User: The target is a DNA-binding transcriptional MerR regulator from Betaproteobacteria.

Target sequence: MTTFLSIAEAAAATGLSATTLRYYEQIGLIAPIERRSGARRYGDADLRWIEFLVRLRATGMSMRDMQRYAELLRLGPTPDSVAERQALLEDHARRVEADLDTLTDTLARIRAKISGYAALKAPDAPGAADAPLCSTTRRSAA

Starting minibinder: MNLTLKEVEEALKFIEKQLKKRGVEYDDELVIEIYNYFKKRFEDDVKNIEEFLEEIDEKLEEYLQ

Predicted structure:
Amino acid sequence: MTTFLSIAEAAAATGLSATTLRYYEQIGLIAPIERRSGARRYGDADLRWIEFLVRLRATGMSMRDMQRYAELLRLGPTPDSVAERQALLEDHARRVEADLDTLTDTLARIRAKISGYAALKAPDAPGAADAPLCSTTRRSAA
Amino acid sequence: MNLTLKEVEEALKFIEKQLKKRGVEYDDELVIEIYNYFKKRFEDDVKNIEEFLEEIDEKLEEYLQ
């Protein structure tokens, strides 16, 4: 069953504000939304496009690049349009990959800190030594 | 100035907050109008979102007159 959403429902579903959705339509990031009795009606295709846009937003896509990408989509799949769309997304992917590398390094450093604190707490664990606890396994709350 | 999609949304929310703070009645269209006015006027003068929001904060009263 195809469901059409109001602007308020689309905002709730996508996590964007109604103001943002209207602005995106005004500047061409979202194609003109069908209106019935003066009210916007978001269809499945609109929502799939907005979902992709939200992912690019979450990873820091610039407004300028996103507007260009949307313009290229409206031009249709000519070889030049497709090539430029690919280049825009490839450039964005490189930036996302760099961010991912930074997060990976940060996480490793955080885990090293956590491990260090766990080792400090293990000698002080009350009642934790049921064992002939061996040198190979530790039970740590950290 | 080349804002991310997220920064543009931040600016829109900031404008809404500033209007609420001043007791100004508003709708989405007014928020967008203000955003476009400041973007057009200051996009070549500011380097980042923080400077852009500062211009809005400092000059919103002038616009509302």

Model: All structures and effects on binding here are computed predictions, with no experiment behind them.

User: The first round mutates the binder with p.Asp28Asn. Asp28 hydrogen-bonds to target Thr19 and forms a salt bridge with target Arg22. What happens?

Model: The mutation is predicted to be tolerated, with little change. Asn28 keeps the Thr19 bond but loses Arg22, suggesting that this charge pair is dispensable. The starting design remains the template, the best design so far.

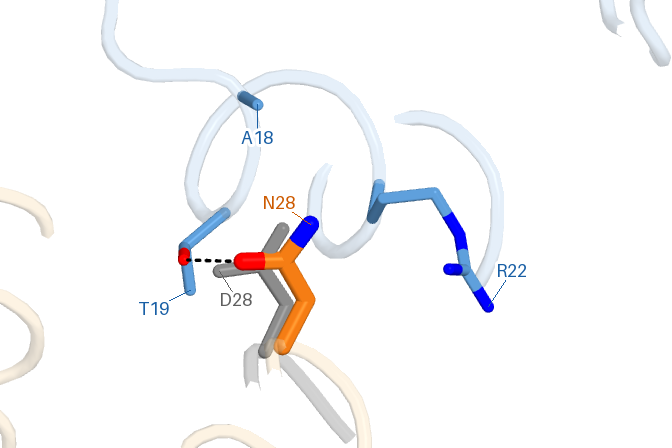
Binder p.Asp28Asn beside target Ala18, Thr19 and Arg22, with the old side chain gray, the new one orange and target residues blue. Dashes in these pictures mark polar contacts in a single prediction; only those that persist from model to model count as bonds in the text.

User: What about p.Asn36His, where the asparagine in helix 2 hydrogen-bonds to target Gln26?

Model: It is predicted to be damaging and is dropped. No reliable binding pose emerges; perhaps the bulkier ring cannot reproduce that bond.

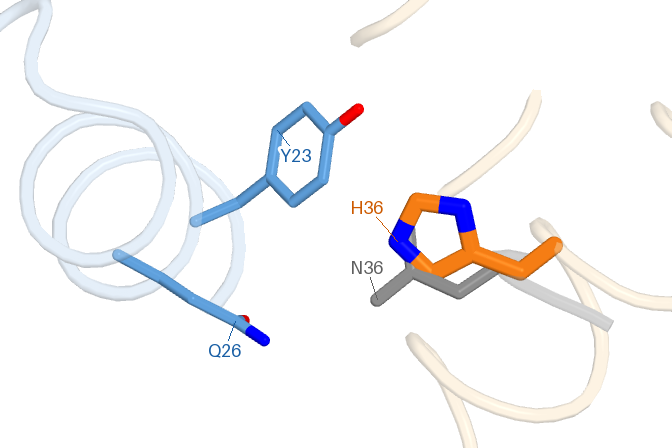
Binder p.Asn36His near target Tyr23 and Gln26.

User: Next come p.Leu5Trp, p.Asp28Glu and p.Lys39Met. Leu5, in helix 1, rests against target Tyr24, Arg57, Met61, Met63 and Met66. Asp28 holds the target's Thr19 and Arg22, and Lys39 grazes its Tyr23.

Model: Together they are predicted to be advantageous, and all enter the template. Trp5 adds target Leu29 and Ser62 and hydrogen-bonds to the Met61 backbone. Glu28 lies against target Ile7, Ala18, Thr19 and Arg22, while Met39 has no lasting contact. Binder Glu16 and Glu29 gain polar links to target Thr19 and Arg40 respectively, though the binder's opening loop loses contacts. The large indole may fill its mostly hydrophobic pocket better, but no mutation can be credited alone.

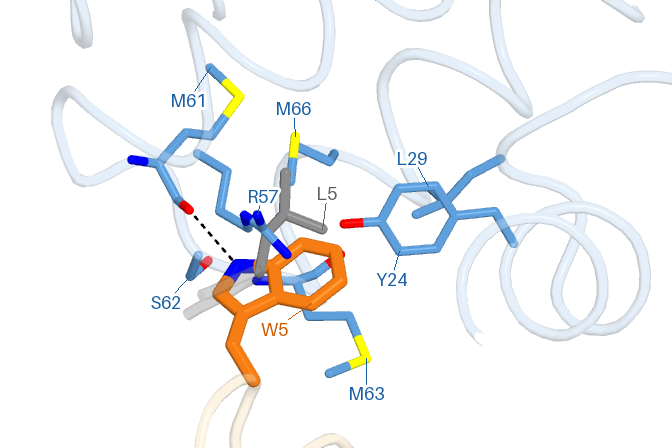
Binder p.Leu5Trp among target Tyr24, Leu29, Arg57, Met61, Met63 and Met66.

User: How do p.Asn2Glu, p.Glu9Asp and p.Glu28Asn fare? Asn2 now has no stable partner, Glu9 pairs with target Arg57, and Glu28 has the contacts just described.

Model: The prediction is damaging, so the template stands. Glu2 only brushes target Arg64, and Asp9 keeps the Arg57 bridge while bonding to target Thr20. Asn28 gives up target Ile7 and Ala18, and binder Glu29 loses its bridge. These losses may contribute, but the cause is not isolated.

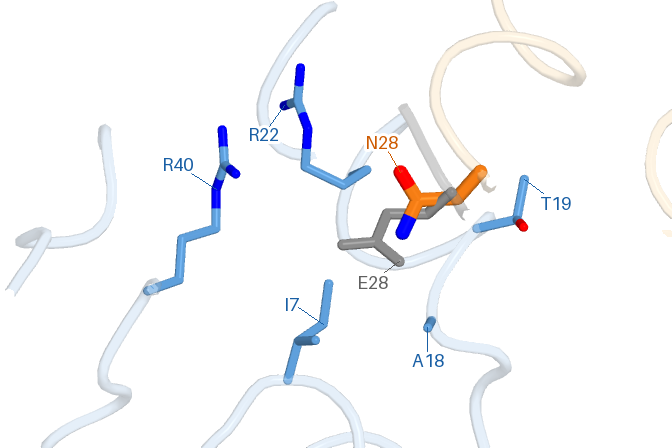
Binder p.Glu28Asn with target Ile7, Ala18, Thr19, Arg22 and Arg40.

User: And p.Asn36Asp, at the residue bonded to target Gln26?

Model: This is predicted to be tolerated, with no clear gain, and is not adopted. Asp36 retains the bond, and binder Ile32 also reaches Gln26. Asparagine's shape may matter more here than its neutrality.

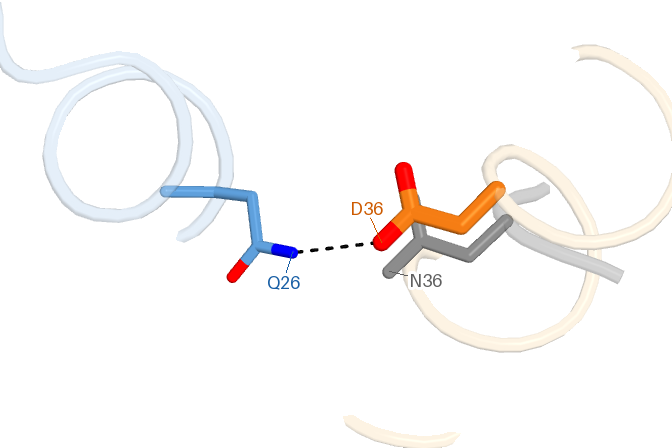
Binder p.Asn36Asp beside target Gln26.

User: Suppose p.Asn2Glu and p.Glu28Asn, replacing the same residues as before, come with p.Leu12Phe. Leu12 sits against target Thr19 and Tyr23.

Model: This set is predicted to be advantageous and becomes the template. Glu2 bridges to target Arg64, Phe12 adds target Thr20, and Trp5 reaches target Leu53, although Asn28 touches only Thr19. The other two mutations also appear in the fourth round, so the difference lies in gaining Phe12, keeping Glu9, or both. A broad ring plausibly covers this patch better.

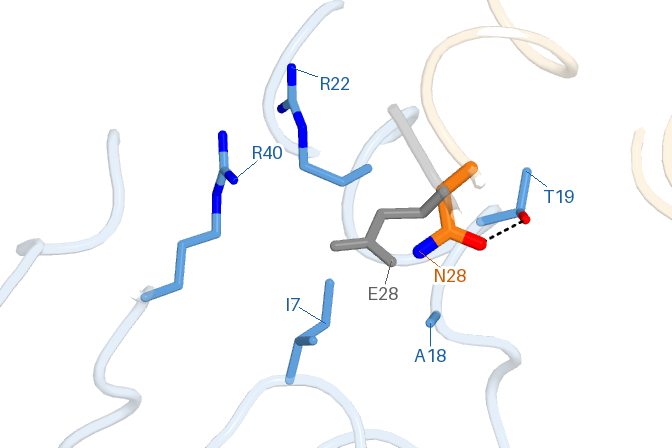
Binder p.Glu28Asn amid target Ile7, Ala18, Thr19, Arg22 and Arg40.

User: Consider p.Glu2Lys, p.Glu29Gly and p.Asn36Arg. The old residues engage target Arg64, Arg22 and Gln26, respectively.

Model: They are predicted to be severely damaging and are discarded. The binder cannot be placed reliably. Removing two acids and adding two bases probably suits this arginine-rich surface poorly, and glycine may also loosen helix 2.

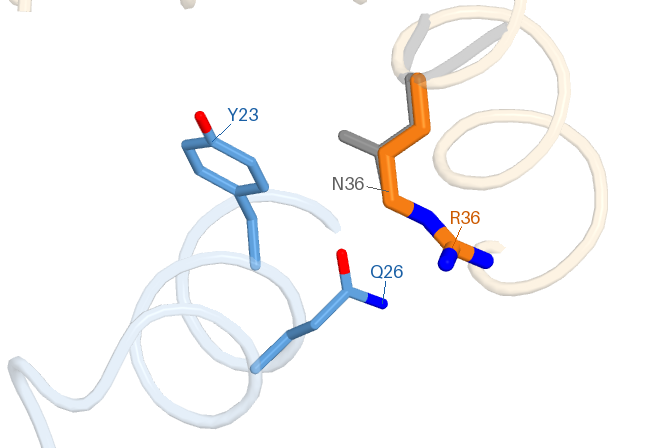
Binder p.Asn36Arg, overlaid on the template's pose, near target Tyr23 and Gln26.

User: What of p.Asp45Leu? This helix 2 aspartate has no consistent contact with the target.

Model: It is predicted to be very damaging and is left out. No dependable pose remains, which the contacts do not explain.

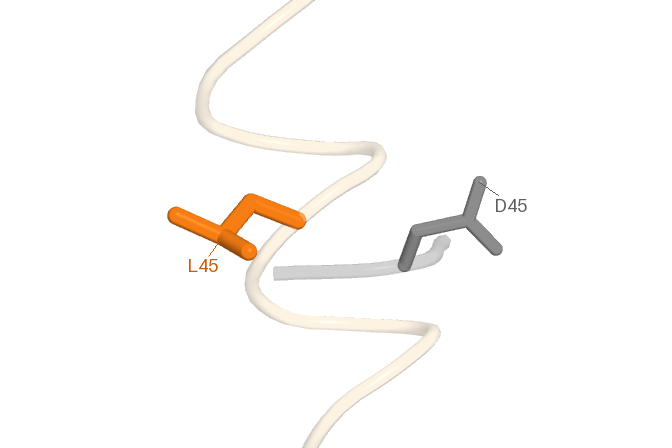
Binder p.Asp45Leu, overlaid on the template's pose, with no target residue close enough to draw.

User: And p.Thr4Ile, where the loop threonine just skims target Met63?

Model: A strongly damaging effect is predicted, so Thr4 stays. The pose becomes uncertain. So faint a contact hardly explains that, but threonine can cap the start of a helix, which isoleucine cannot.

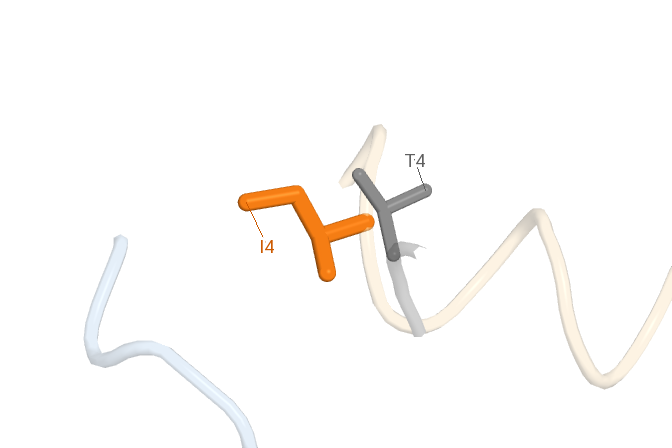
Binder p.Thr4Ile, overlaid on the template's pose, with no target residue in drawing range.

User: What does p.Phe12Ser do? The ring covers target Thr19, Thr20 and Tyr23.

Model: It is predicted to be highly damaging and is rejected. No convincing complex forms in the model, probably because small, polar serine leaves that patch uncovered.

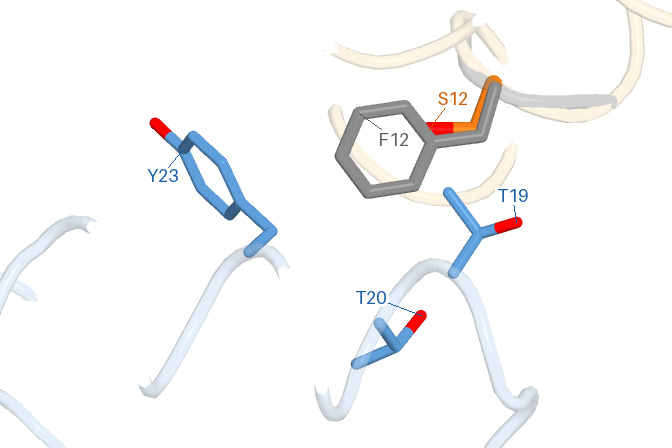
Binder p.Phe12Ser, overlaid on the template's pose, by target Thr19, Thr20 and Tyr23.

User: Now take p.Glu9Asp, p.Phe12Leu and p.Tyr35Phe. Glu9 bridges to target Arg57, Phe12 covers that same patch, and Tyr35 leans on target Tyr23.

Model: The trio is predicted to be severely damaging, leaving the template unchanged. Asp9 keeps its bridge and bonds to target Thr20, Phe35 still meets Tyr23, and Leu12 loses Thr20. Reduced coverage at position 12 may contribute, but such modest contact changes do not fully explain the drop.

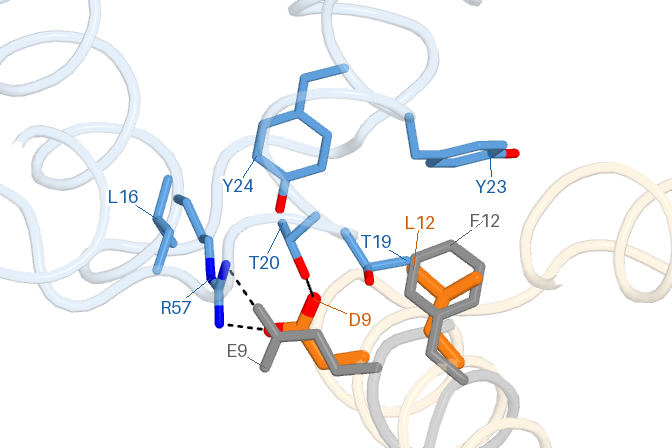
Binder p.Phe12Leu and p.Glu9Asp with target Thr19, Thr20, Tyr23, Tyr24 and Arg57.

User: How about p.Leu3Phe, p.Glu16Ser and p.Ile32Tyr? Leu3 grazes target Met63, Glu16 bonds to target Thr19, and Ile32 nestles against target Thr19, Arg22 and Tyr23.

Model: These are predicted to be very damaging, and none is kept. There is no trustworthy pose. Tyrosine might crowd the interface, though any of the three could be responsible.

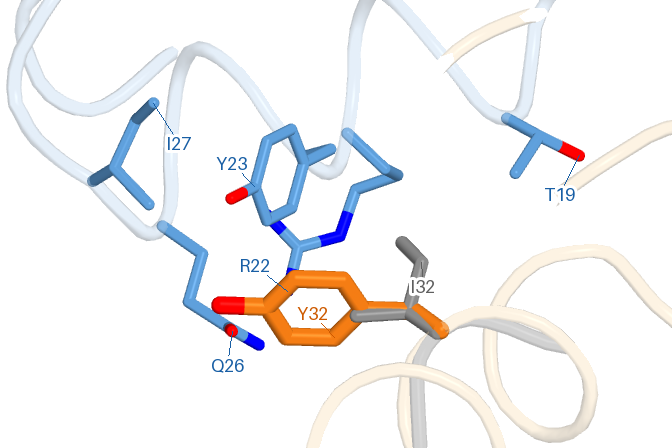
Binder p.Ile32Tyr, overlaid on the template's pose, near target Thr19, Arg22, Tyr23 and Gln26.

User: What about p.Asn28His, where the asparagine touches only target Thr19?

Model: The predicted effect is damaging, so Asn28 remains. His28 reaches target Ala18 and Arg22 and hydrogen-bonds to Thr19. The contacts offer no explanation, and show that touching more need not improve a design.

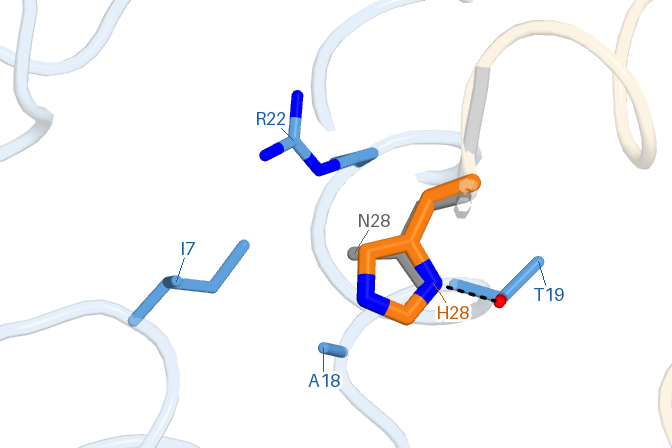
Binder p.Asn28His beside target Ile7, Ala18, Thr19 and Arg22.

User: Next are p.Trp5Leu, p.Phe12Leu and p.Ile32Glu. Trp5 fills the pocket by target Tyr24 and Met63, while Phe12 and Ile32 both meet target Thr19 and Tyr23.

Model: They are predicted to be heavily damaging and are set aside. The binder's placement is unresolved. Shrinking both aromatics while putting a charge at a packing position likely removes too much hydrophobic contact.

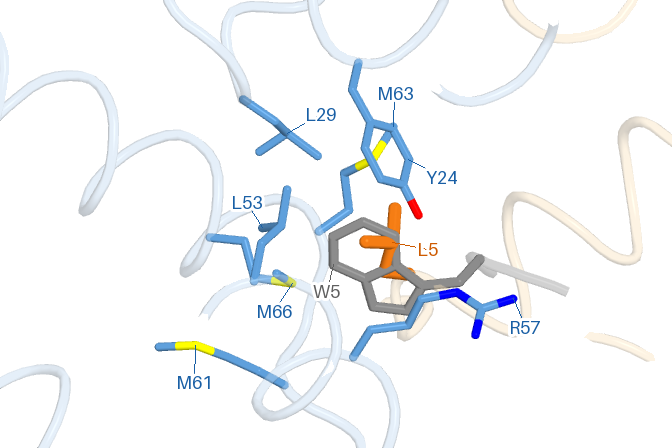
Binder p.Trp5Leu among target Tyr24, Leu29, Leu53, Arg57, Met63 and Met66.

User: And p.Ile32Leu alone, at the residue against target Thr19, Arg22 and Tyr23?

Model: This is predicted to be advantageous and joins the template. Leu32 keeps Arg22 and Tyr23 but releases Thr19. Binder Asn28 gains a hydrogen bond to Arg22, while binder Glu16 and Glu29 lose their links to Thr19 and Arg22. Leucine's different branching may fit better, and it generally favors helices.

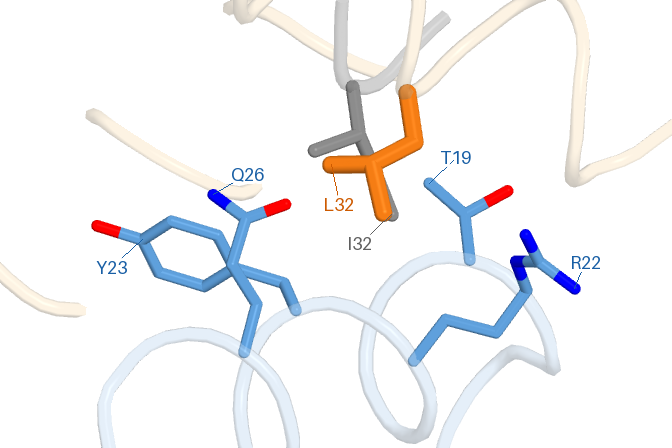
Binder p.Ile32Leu by target Thr19, Arg22, Tyr23 and Gln26.

User: What if p.Trp5Leu and p.Phe12Leu accompany p.Asn28Asp? The rings occupy their pocket and patch, and Asn28 touches target Ala18, Thr19 and Arg22.

Model: The combination is predicted to be strongly damaging and is not retained. Leu5 loses target Leu53, Ser62 and the Met61 backbone bond, and Leu12 touches only Thr19. Asp28 bridges to Arg22 and binder Glu9 bonds to target Tyr24, but these gains apparently cannot replace the aromatic packing.

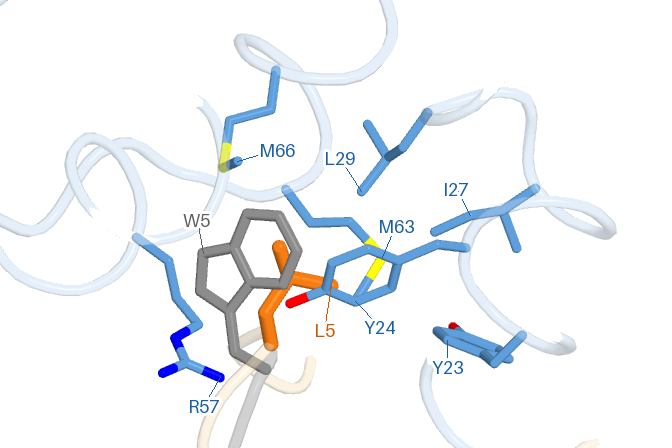
Binder p.Trp5Leu with target Tyr23, Tyr24, Leu29, Arg57, Met63 and Met66.

User: How does p.Lys6Asp fare? In this template, Lys6 has no persistent target contact.

Model: An advantageous effect is predicted, and Asp6 is carried forward. It forms a salt bridge with target Arg57, while binder Glu9 adds a hydrogen bond to target Thr20. Reversing the charge likely turns repulsion from the arginine into attraction.

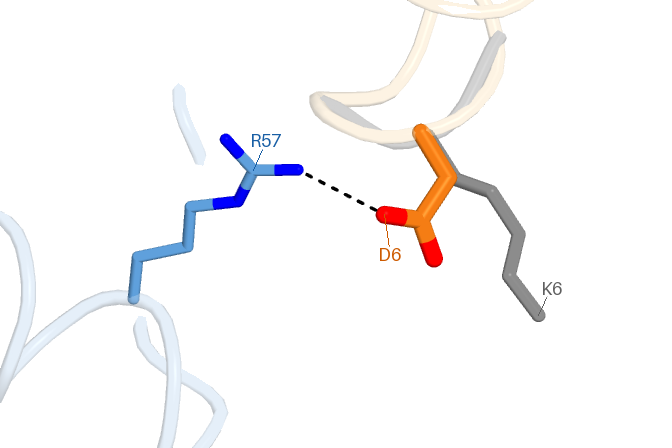
Binder p.Lys6Asp beside target Arg57.

User: Consider p.Trp5Pro, p.Phe12Trp and p.Asn28Phe. Trp5 bonds to the target's Met61 backbone in the pocket, Phe12 meets target Thr19, Thr20 and Tyr23, and Asn28 bonds to target Arg22.

Model: All together, they are predicted to be severely damaging, and the template holds. No credible pose appears. Proline cannot fill the pocket as tryptophan does, and the two larger rings may crowd their sites.

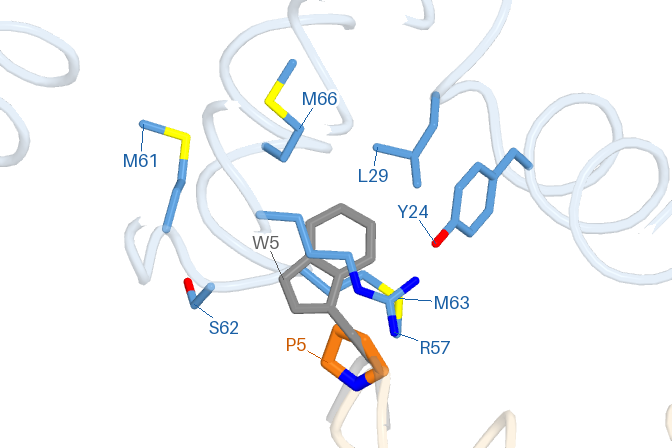
Binder p.Trp5Pro, overlaid on the template's pose, among target Tyr24, Leu29, Arg57, Met61 and Met63.

User: And p.Phe12Tyr, p.Asn28Thr and p.Tyr35Trp? Phe12 and Asn28 have those same partners, and Tyr35 rests on target Tyr23.

Model: These are predicted to be very damaging and are not taken up. Tyr12 loses Thr20, Thr28 loses target Ala18 and the Arg22 bond, and binder Val31 leaves Thr19, while Trp35 still touches Tyr23. The fit seems sensitive to shape, though the individual effects cannot be separated.

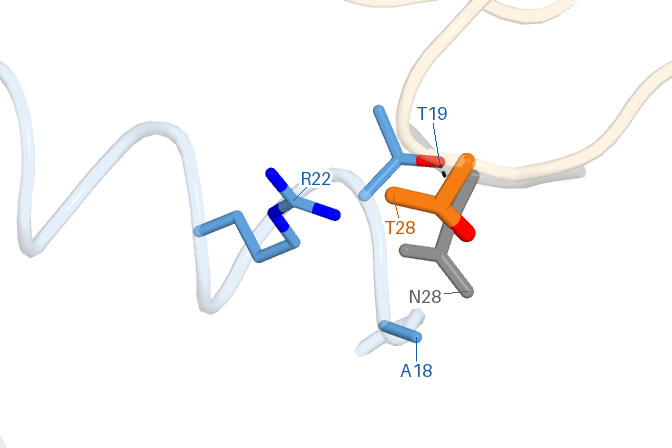
Binder p.Asn28Thr near target Ala18, Thr19 and Arg22.

User: Which design is best overall?

Model: The template made with p.Lys6Asp is predicted to be far better than the start, with a confidently modelled interface. It carries p.Asn2Glu, p.Leu5Trp, p.Lys6Asp, p.Leu12Phe, p.Asp28Asn, p.Ile32Leu and p.Lys39Met.

Final sequence: MELTWDEVEEAFKFIEKQLKKRGVEYDNELVLEIYNYFMKRFEDDVKNIEEFLEEIDEKLEEYLQ

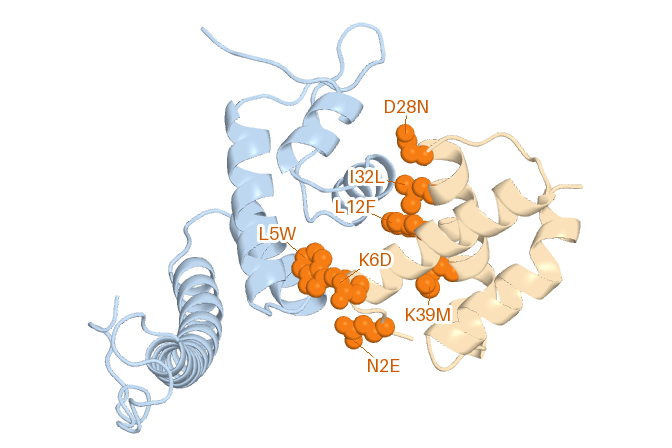
The final complex, with the target pale blue, the binder pale orange and side chains that differ from the start as orange spheres.

User: What does this target want from a binder?

Model: The predictions favor two aromatic anchors: Trp5 in the pocket around target Tyr24, Leu29, Leu53, Met63 and Met66, and Phe12 over target Thr19, Thr20 and Tyr23. Tryptophan's contribution is inferred only from combined mutations. Binder Val8, Val31, Leu32 and Tyr35 complete the packing around Thr19 and Tyr23, with leucine preferred to isoleucine at 32.

Around this core, they favor acids facing arginines: Glu2 for target Arg64, and Asp6 and Glu9 for target Arg57. Compact polar residues suit the edges, with Asn28 by target Arg22 and asparagine or aspartate at 36 by target Gln26.

They argue against shrinking the anchors, adding positive charge near the target's arginines, and placing histidine at 28 or 36. Binder Thr4 and Asp45 are also best preserved, despite having little or no contact with the target.